Variants of an antibody Fv against the RecR Toprim domain

The target was the Toprim domain of recombination protein RecR from Rhizobium meliloti.

Target sequence: AVIIVVEDVADLWALERAGAMNAAYHVLGGTLSPLDGIGPEDLNIRGLIDRVAKGGVRELIIAVNATVEGQTTAHYITDQLEGMEVRITRLAHGVP

Starting Fv, with its heavy chain (HC) and light chain (LC) each numbered sequentially: VH: EVQLVQSGAEVKKPGASVKVSCKASGYISPIDAIHWVRQAPGQGLEWIGGIVEFNGETIYRRKFQGRVTMTADTSTSTVYMELSSLRSEDTAVYYCARMHRRYLDYWGQGTLVTVSS VL: DVQVTQSPSSLSASVGDRVTITCRSSQSLNSSSGHPGFSWYLHKPGKAPQLLIYEISNRASGVPDRFSGSGSGTDFTLTISSLQPEDFATYYCMQSLHSPNTFGQGTKVEIK

In silico complex, binder last:
Amino acid sequence: AVIIVVEDVADLWALERAGAMNAAYHVLGGTLSPLDGIGPEDLNIRGLIDRVAKGGVRELIIAVNATVEGQTTAHYITDQLEGMEVRITRLAHGVP
Amino acid sequence: EVQLVQSGAEVKKPGASVKVSCKASGYISPIDAIHWVRQAPGQGLEWIGGIVEFNGETIYRRKFQGRVTMTADTSTSTVYMELSSLRSEDTAVYYCARMHRRYLDYWGQGTLVTVSS
Amino acid sequence: DVQVTQSPSSLSASVGDRVTITCRSSQSLNSSSGHPGFSWYLHKPGKAPQLLIYEISNRASGVPDRFSGSGSGTDFTLTISSLQPEDFATYYCMQSLHSPNTFGQGTKVEIK
Repeated sequence: AVIIVVEDVADLWALERAGAMNAAYHVLGGTLSPLDGIGPEDLNIRGLIDRVAKGGVRELIIAVNATVEGQTTAHYITDQLEGMEVRITRLAHGVP
Repeated sequence: EVQLVQSGAEVKKPGASVKVSCKASGYISPIDAIHWVRQAPGQGLEWIGGIVEFNGETIYRRKFQGRVTMTADTSTSTVYMELSSLRSEDTAVYYCARMHRRYLDYWGQGTLVTVSS
Repeated sequence: DVQVTQSPSSLSASVGDRVTITCRSSQSLNSSSGHPGFSWYLHKPGKAPQLLIYEISNRASGVPDRFSGSGSGTDFTLTISSLQPEDFATYYCMQSLHSPNTFGQGTKVEIK
């Protein structure tokens, strides 16, 4: 299966309207912000890691915004999935 | 386990700058930051600001804005705090510490900066 | 800025005493994020500060169970149930929910 990871529900709807891939979605509920104190427990990251760990996910497409916070979030998720059999790709959400 | 080791004591004249280093051993997650806190003689603890090593993002207490610069060297796991236009009131022990979530769990040993004419 | 007023500024106590230190913030520190921005530190001369209590009531690793924290809103308390010789130090609280992060002015615990 393929999972597309988005920041919020509005991003999910935008990708659905654009006729994006036939894939499942995972909504994080925001991005990591270490200086604002927004950590992994404040987002739905554990649920994502658990979904991938169950198996059957061949690709994870990280479609968060290309902001500093988005890059931090993508990097953290990639680190947490180290060693798992899943292909991780990044889609620049705000760039056509 | 994280360990933070700071550069040695400095003596400076008013108007000069000082650059204090803070080298981390152990893993510093992209979700953690290095913050700086100082204590002047006879005073309490005062927060200065922080830096995310991964991306260089900084936050400074308004009091220090324009005088403080924090930078990171990811290849050596070292962050720096530079304080310019030094005054006698800047005499203090300067600490770096790791901010995890909203608390400072690992602290450097401190760096005494003395500003005297 | 959120002001944090720590009380008392100093106290004298004997080994075995129960010690209570309070902090009061100028704004409520209630948070819906799940990670309260309130913590306690111990500081001895010549040493770095040491985290004692994080997120209001959780003891940091290696901190004895005689230390406990509690509170909500604007009122927070650190309790040492039976003071030991190594506990004579200055104690600081810190709020980190609202930028800038601010410390209480400290409570010096001295031997009687």

All structures and outcomes described here were predicted by a model and have not been verified by measurement.

The first variant put HC F54R and HC R102E on the binder, and predicted binding went down against the starting design. One mutation replaced an aromatic ring in CDR-H2 with a positive charge, and the other reversed a charge in CDR-H3. Neither design could be placed reliably on the target, so no contacts explained the drop. The start remained the running best.

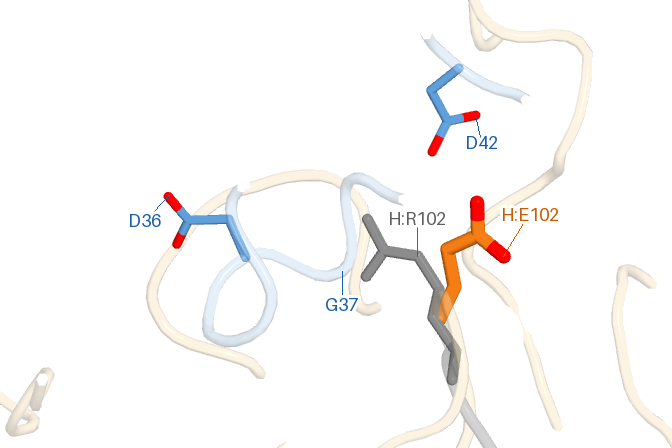
HC R102E is shown with the old side chain in gray, the new one in orange, and target Asp36, Gly37 and Asp42 in blue. In every panel, a dashed line is a polar contact in that particular model; the text goes by what most predictions agree on, which may be fewer bonds.

For HC I59T with LC S33K, predicted binding was about steady. These mutations put a smaller, more polar residue in CDR-H2 and a positive charge in CDR-L1. The binding mode stayed uncertain, and neither was kept.

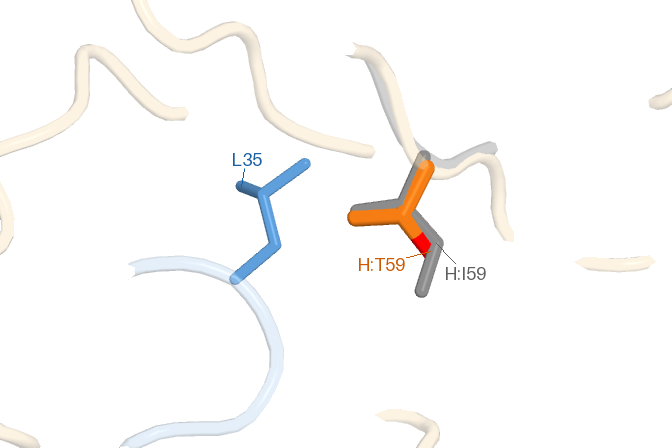
HC I59T is shown with target Leu35.

With HC P30I and HC A33S, the variant's predicted affinity increased, and it became the running best. A defined binding mode now emerged, in which HC Ile30 lay against His75 and Tyr76 of the target and HC Ser33 grazed target Pro34 and Leu35. Removing proline may have freed the CDR-H1 backbone, while serine added a hydroxyl with little bulk, but their contributions could not be separated.

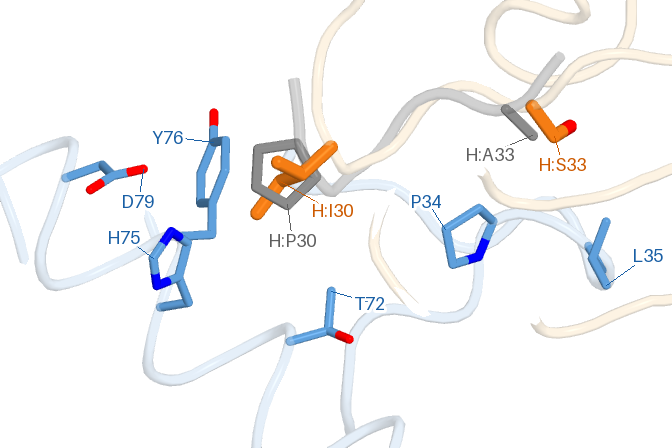
HC P30I and HC A33S are shown with target Pro34, Leu35, His75 and Tyr76.

Carrying HC I31W and LC G34N, the binder was expected to attach far less firmly than the running best. HC Ile31 had rested against target Leu32, Pro40 and Tyr76, and LC Gly34 had brushed target Asp42. The variant had no dependable placement. The larger ring may have needed room that this binding mode did not offer, or CDR-L1 may have needed glycine's backbone freedom.

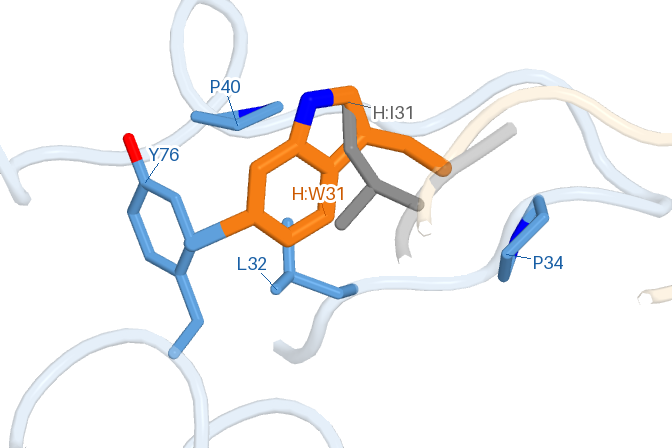
HC I31W is shown with target Leu32, Pro34, Pro40 and Tyr76.

HC G50Y and LC S33H sent predicted binding sharply down against the running best. HC Gly50 had just reached target Leu35, and LC Ser33 had formed a hydrogen bond to target Asp42. No clear binding mode survived. Tyrosine could have crowded the space beside the leucine, and histidine may have been unable to reproduce serine's bond.

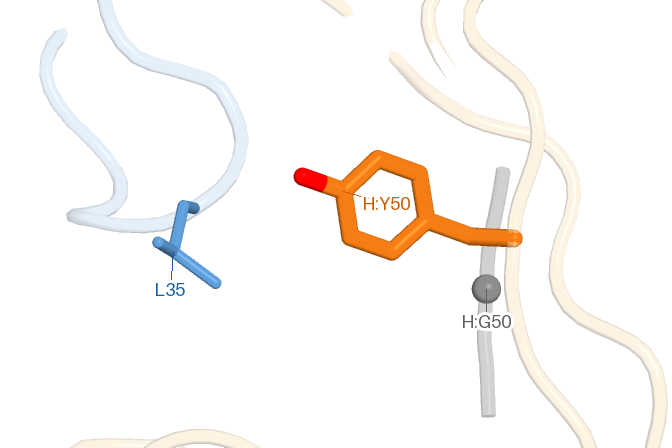
HC G50Y is shown with target Leu35.

For HC I31M with HC E57F, modelled binding was much lower. Methionine put a flexible chain where branched isoleucine had met target Leu32, Pro40 and Tyr76. HC Glu57 had touched target Val68 while lying near the like charge of target Glu69. Phenylalanine removed that possible repulsion, yet the variant could not be positioned with confidence, so any relief was apparently outweighed.

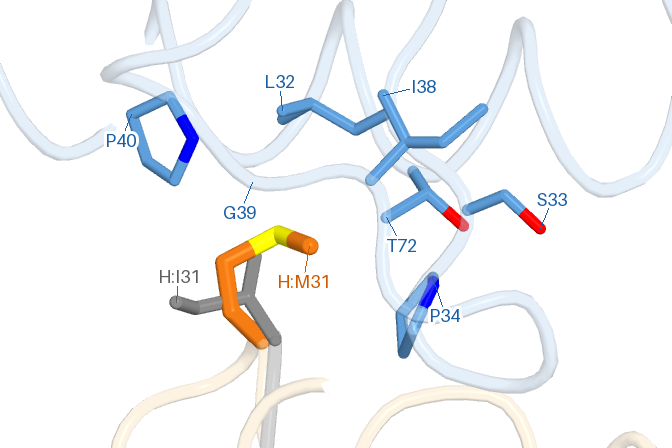
HC I31M is shown with target Leu32, Pro34, Pro40 and Thr72.

When HC I31M was paired with HC V52F, predicted affinity decreased greatly, and the binding mode was again unresolved. HC Val52 had fitted against target Pro34 and Leu35, where a phenyl ring may have been too large. The shared methionine was also a suspect, although it was never tested alone.

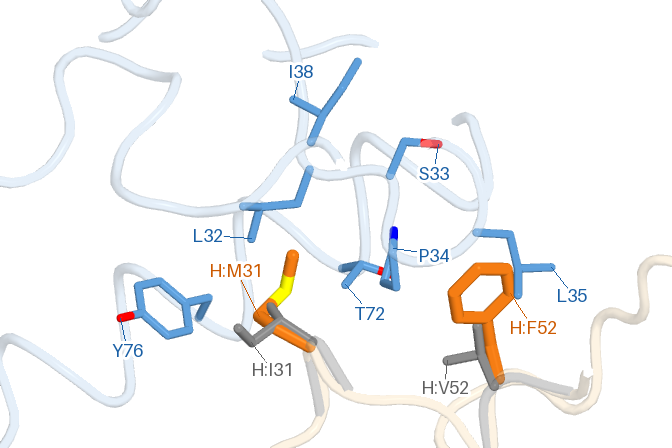
HC I31M and HC V52F are laid onto the running best's pose, with target Leu32, Pro34, Leu35 and Tyr76.

Carrying HC I30Y and HC E57Y, the binder was predicted to attach much less firmly. Large rings replaced HC Ile30, which had met target His75 and Tyr76, and HC Glu57, which had met target Val68. Crowding at either site was plausible, but the model gave no trustworthy new contacts to confirm it.

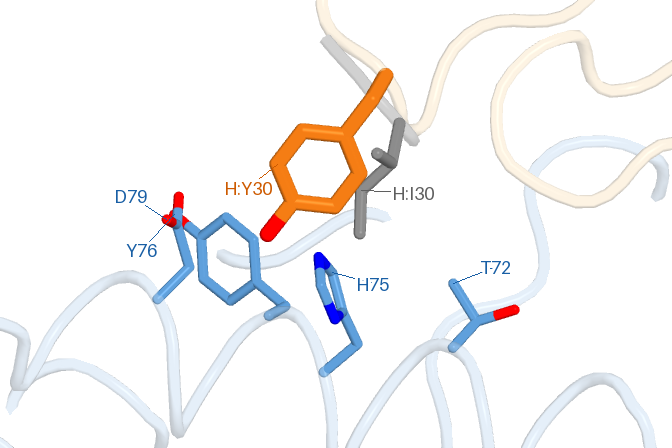
HC I30Y is shown with target Thr72, His75, Tyr76 and Asp79.

HC S33R and HC F54W took computed binding far below the running best and left no settled orientation. HC Ser33 had sat at the edge of target Pro34 and Leu35, nonpolar residues that probably offered a long, charged arginine little room or reward. HC Phe54 had leaned on target Thr72 and His75, and tryptophan added bulk there too.

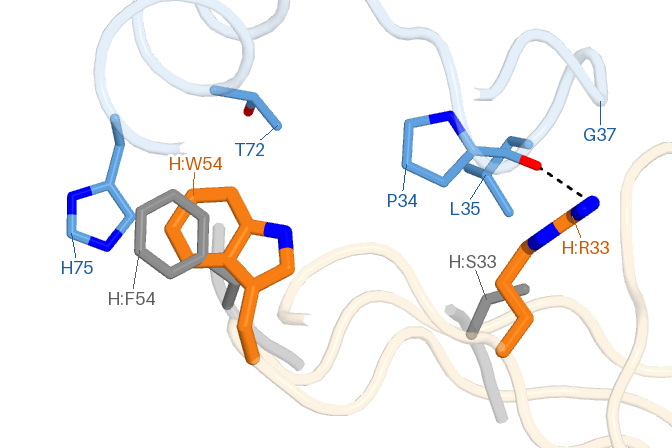
HC S33R and HC F54W are shown with target Pro34, Leu35, Thr72 and His75.

For HC F54L with HC E57S, predicted binding was lower. Both CDR-H2 side chains shrank, which may have loosened the fit of HC residue 54 against target Thr72 and His75 and of HC residue 57 against target Val68. The new placement was uncertain. Once more, removing the negative charge near target Glu69 was not enough to improve a variant.

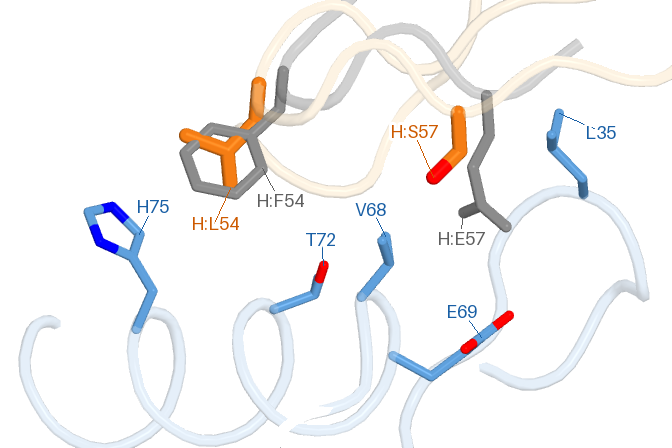
HC E57S and HC F54L are shown with target Val68, Glu69, Thr72 and His75.

With HC I31W and HC F54H, predicted affinity increased, making this variant the running best. The binder shifted on the target. HC Trp31 kept isoleucine's contacts with target Leu32, Pro40 and Tyr76 and spread onto Pro34, Gly39 and Thr72, a largely nonpolar surface suited to a broad ring. HC His54 made no lasting contact, HC Ile30 left target His75 and Tyr76, and HC Asn55 left target Val68. In exchange, HC Ser33 formed hydrogen bonds to the target backbone at Pro34 and Leu35, as did HC His35 at Leu35.

The same tryptophan had fared poorly alongside LC G34N. Releasing the HC Phe54 contacts may have allowed the shift that accommodated it, or the LC mutation may have caused the earlier loss. Either way, one paired result had been too little to judge a mutation by.

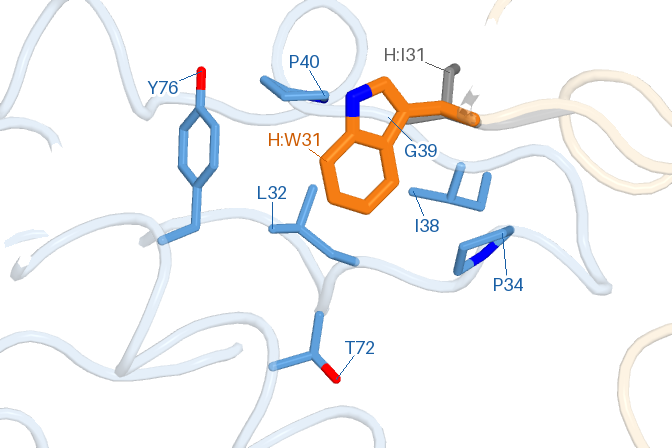
HC I31W is shown with the old binder laid onto the new pose, among target Leu32, Pro34, Gly39, Pro40, Thr72 and Tyr76.

Carrying HC S33K and LC S96G, the binder was expected to hold far less firmly than the new running best, and it lost its defined placement. Lysine was probably too long to reproduce serine's hydrogen bonds to the backbone of target Pro34 and Leu35. LC Ser96 had made no stable target contact, though glycine there could have loosened CDR-L3.

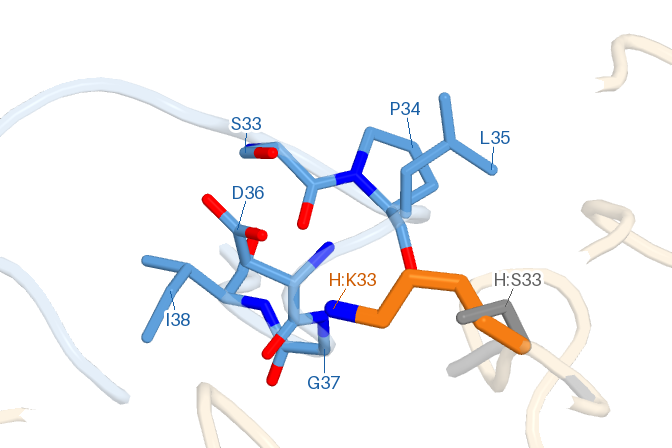
HC S33K is laid onto the running best's pose, with target Pro34, Leu35, Asp36 and Gly37.

HC H100A and HC R101W brought predicted binding steeply down. HC His100 had only skimmed target Asp36 and Gly37, whereas HC Arg101 had shared a main-chain hydrogen bond with target Gly37 and lain against target Asp42. The variant had no reliable binding mode. Tryptophan removed a positive charge beside an acidic residue, and either mutation may have distorted CDR-H3.

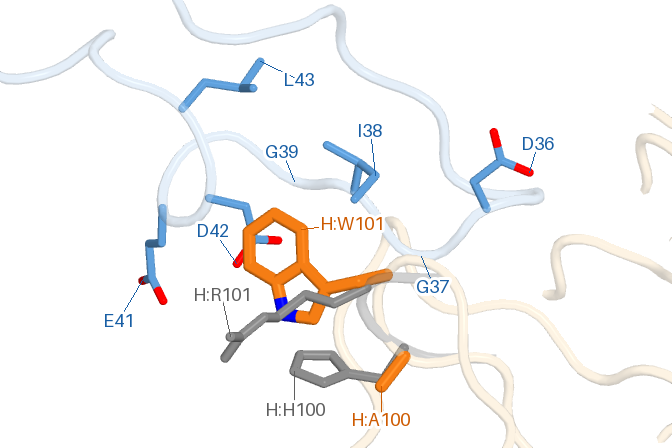
HC R101W and HC H100A are laid onto the running best's pose, with target Asp36, Gly37 and Asp42.

For HC I30P with HC I51V, modelled binding was higher, and both mutations joined the running best. The contacts did not explain the gain: before and after, HC residue 30 only grazed target Pro34, and HC residue 51 only grazed target Leu35. With isoleucine's earlier packing already gone, restoring the starting proline may have steadied CDR-H1 at little cost, though the valine could equally have mattered.

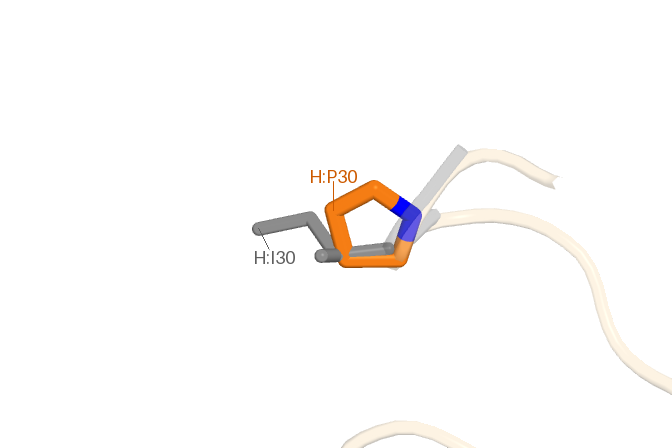
HC I30P is shown with no target residue near enough to be drawn.

With HC R102H and LC H35I, predicted affinity decreased greatly. HC His102 kept the main-chain hydrogen bond and packing with target Asp36 and also reached target Ile38, but arginine's salt bridge to Asp36 was gone. LC Ile35 still met target Ile38 but lost histidine's packing on target Asp42 and its hydrogen bond to that residue's backbone. A new salt bridge from HC Arg101 to target Asp42 did not compensate, which suggested that the lost polar contacts mattered, in unknown shares.

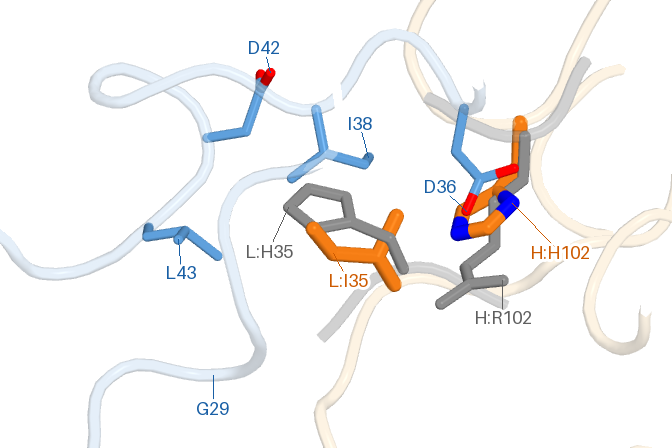
HC R102H and LC H35I are shown with target Asp36, Ile38 and Asp42.

The best design overall was the variant that added HC I30P and HC I51V. It differed from the start by HC I31W, A33S, I51V and F54H, and its predicted binding ranked far higher, with moderate confidence in the modelled interface.

Its sequence: VH: EVQLVQSGAEVKKPGASVKVSCKASGYISPWDSIHWVRQAPGQGLEWIGGVVEHNGETIYRRKFQGRVTMTADTSTSTVYMELSSLRSEDTAVYYCARMHRRYLDYWGQGTLVTVSS VL: DVQVTQSPSSLSASVGDRVTITCRSSQSLNSSSGHPGFSWYLHKPGKAPQLLIYEISNRASGVPDRFSGSGSGTDFTLTISSLQPEDFATYYCMQSLHSPNTFGQGTKVEIK

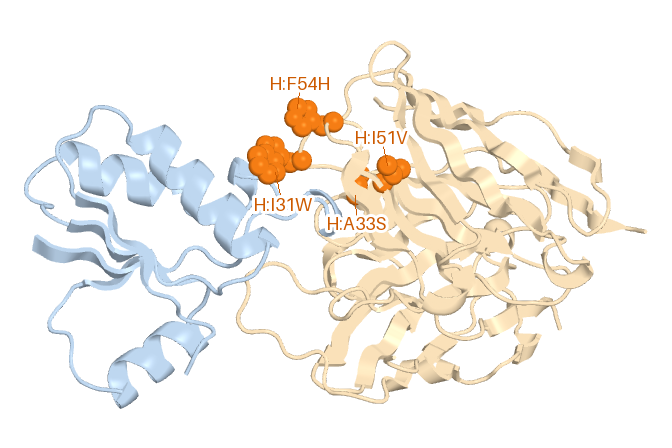
The whole final complex is shown with the target in pale blue, the binder in pale orange, and side chains that differ from the start as orange spheres.

The predictions favored a binder that gripped the target stretch from Leu32 to Asp42. On the nonpolar side, that meant a broad aromatic at HC 31 reaching to target Thr72 and Tyr76, a benefit seen only together with histidine at HC 54. Small, polar HC Ser33 and HC His35 bonded to the target backbone, while HC Val52, Glu57 and Ile59 packed around target Leu35. On the acidic side, the predictions favored arginines at HC 101 and 102, beside target Asp42 and Asp36, and a hydrogen-bonding histidine at LC 35. HC Met99 added packing on target Asp36, and LC Ser32 a hydrogen bond to target Asp8.

The predictions disfavored variants with long positive side chains at HC 33, methionine at HC 31, aromatic rings at HC 50, 52 or 57, or replacements for the CDR-H3 arginines. Because every variant carried paired mutations, each of these cautions remained an inference.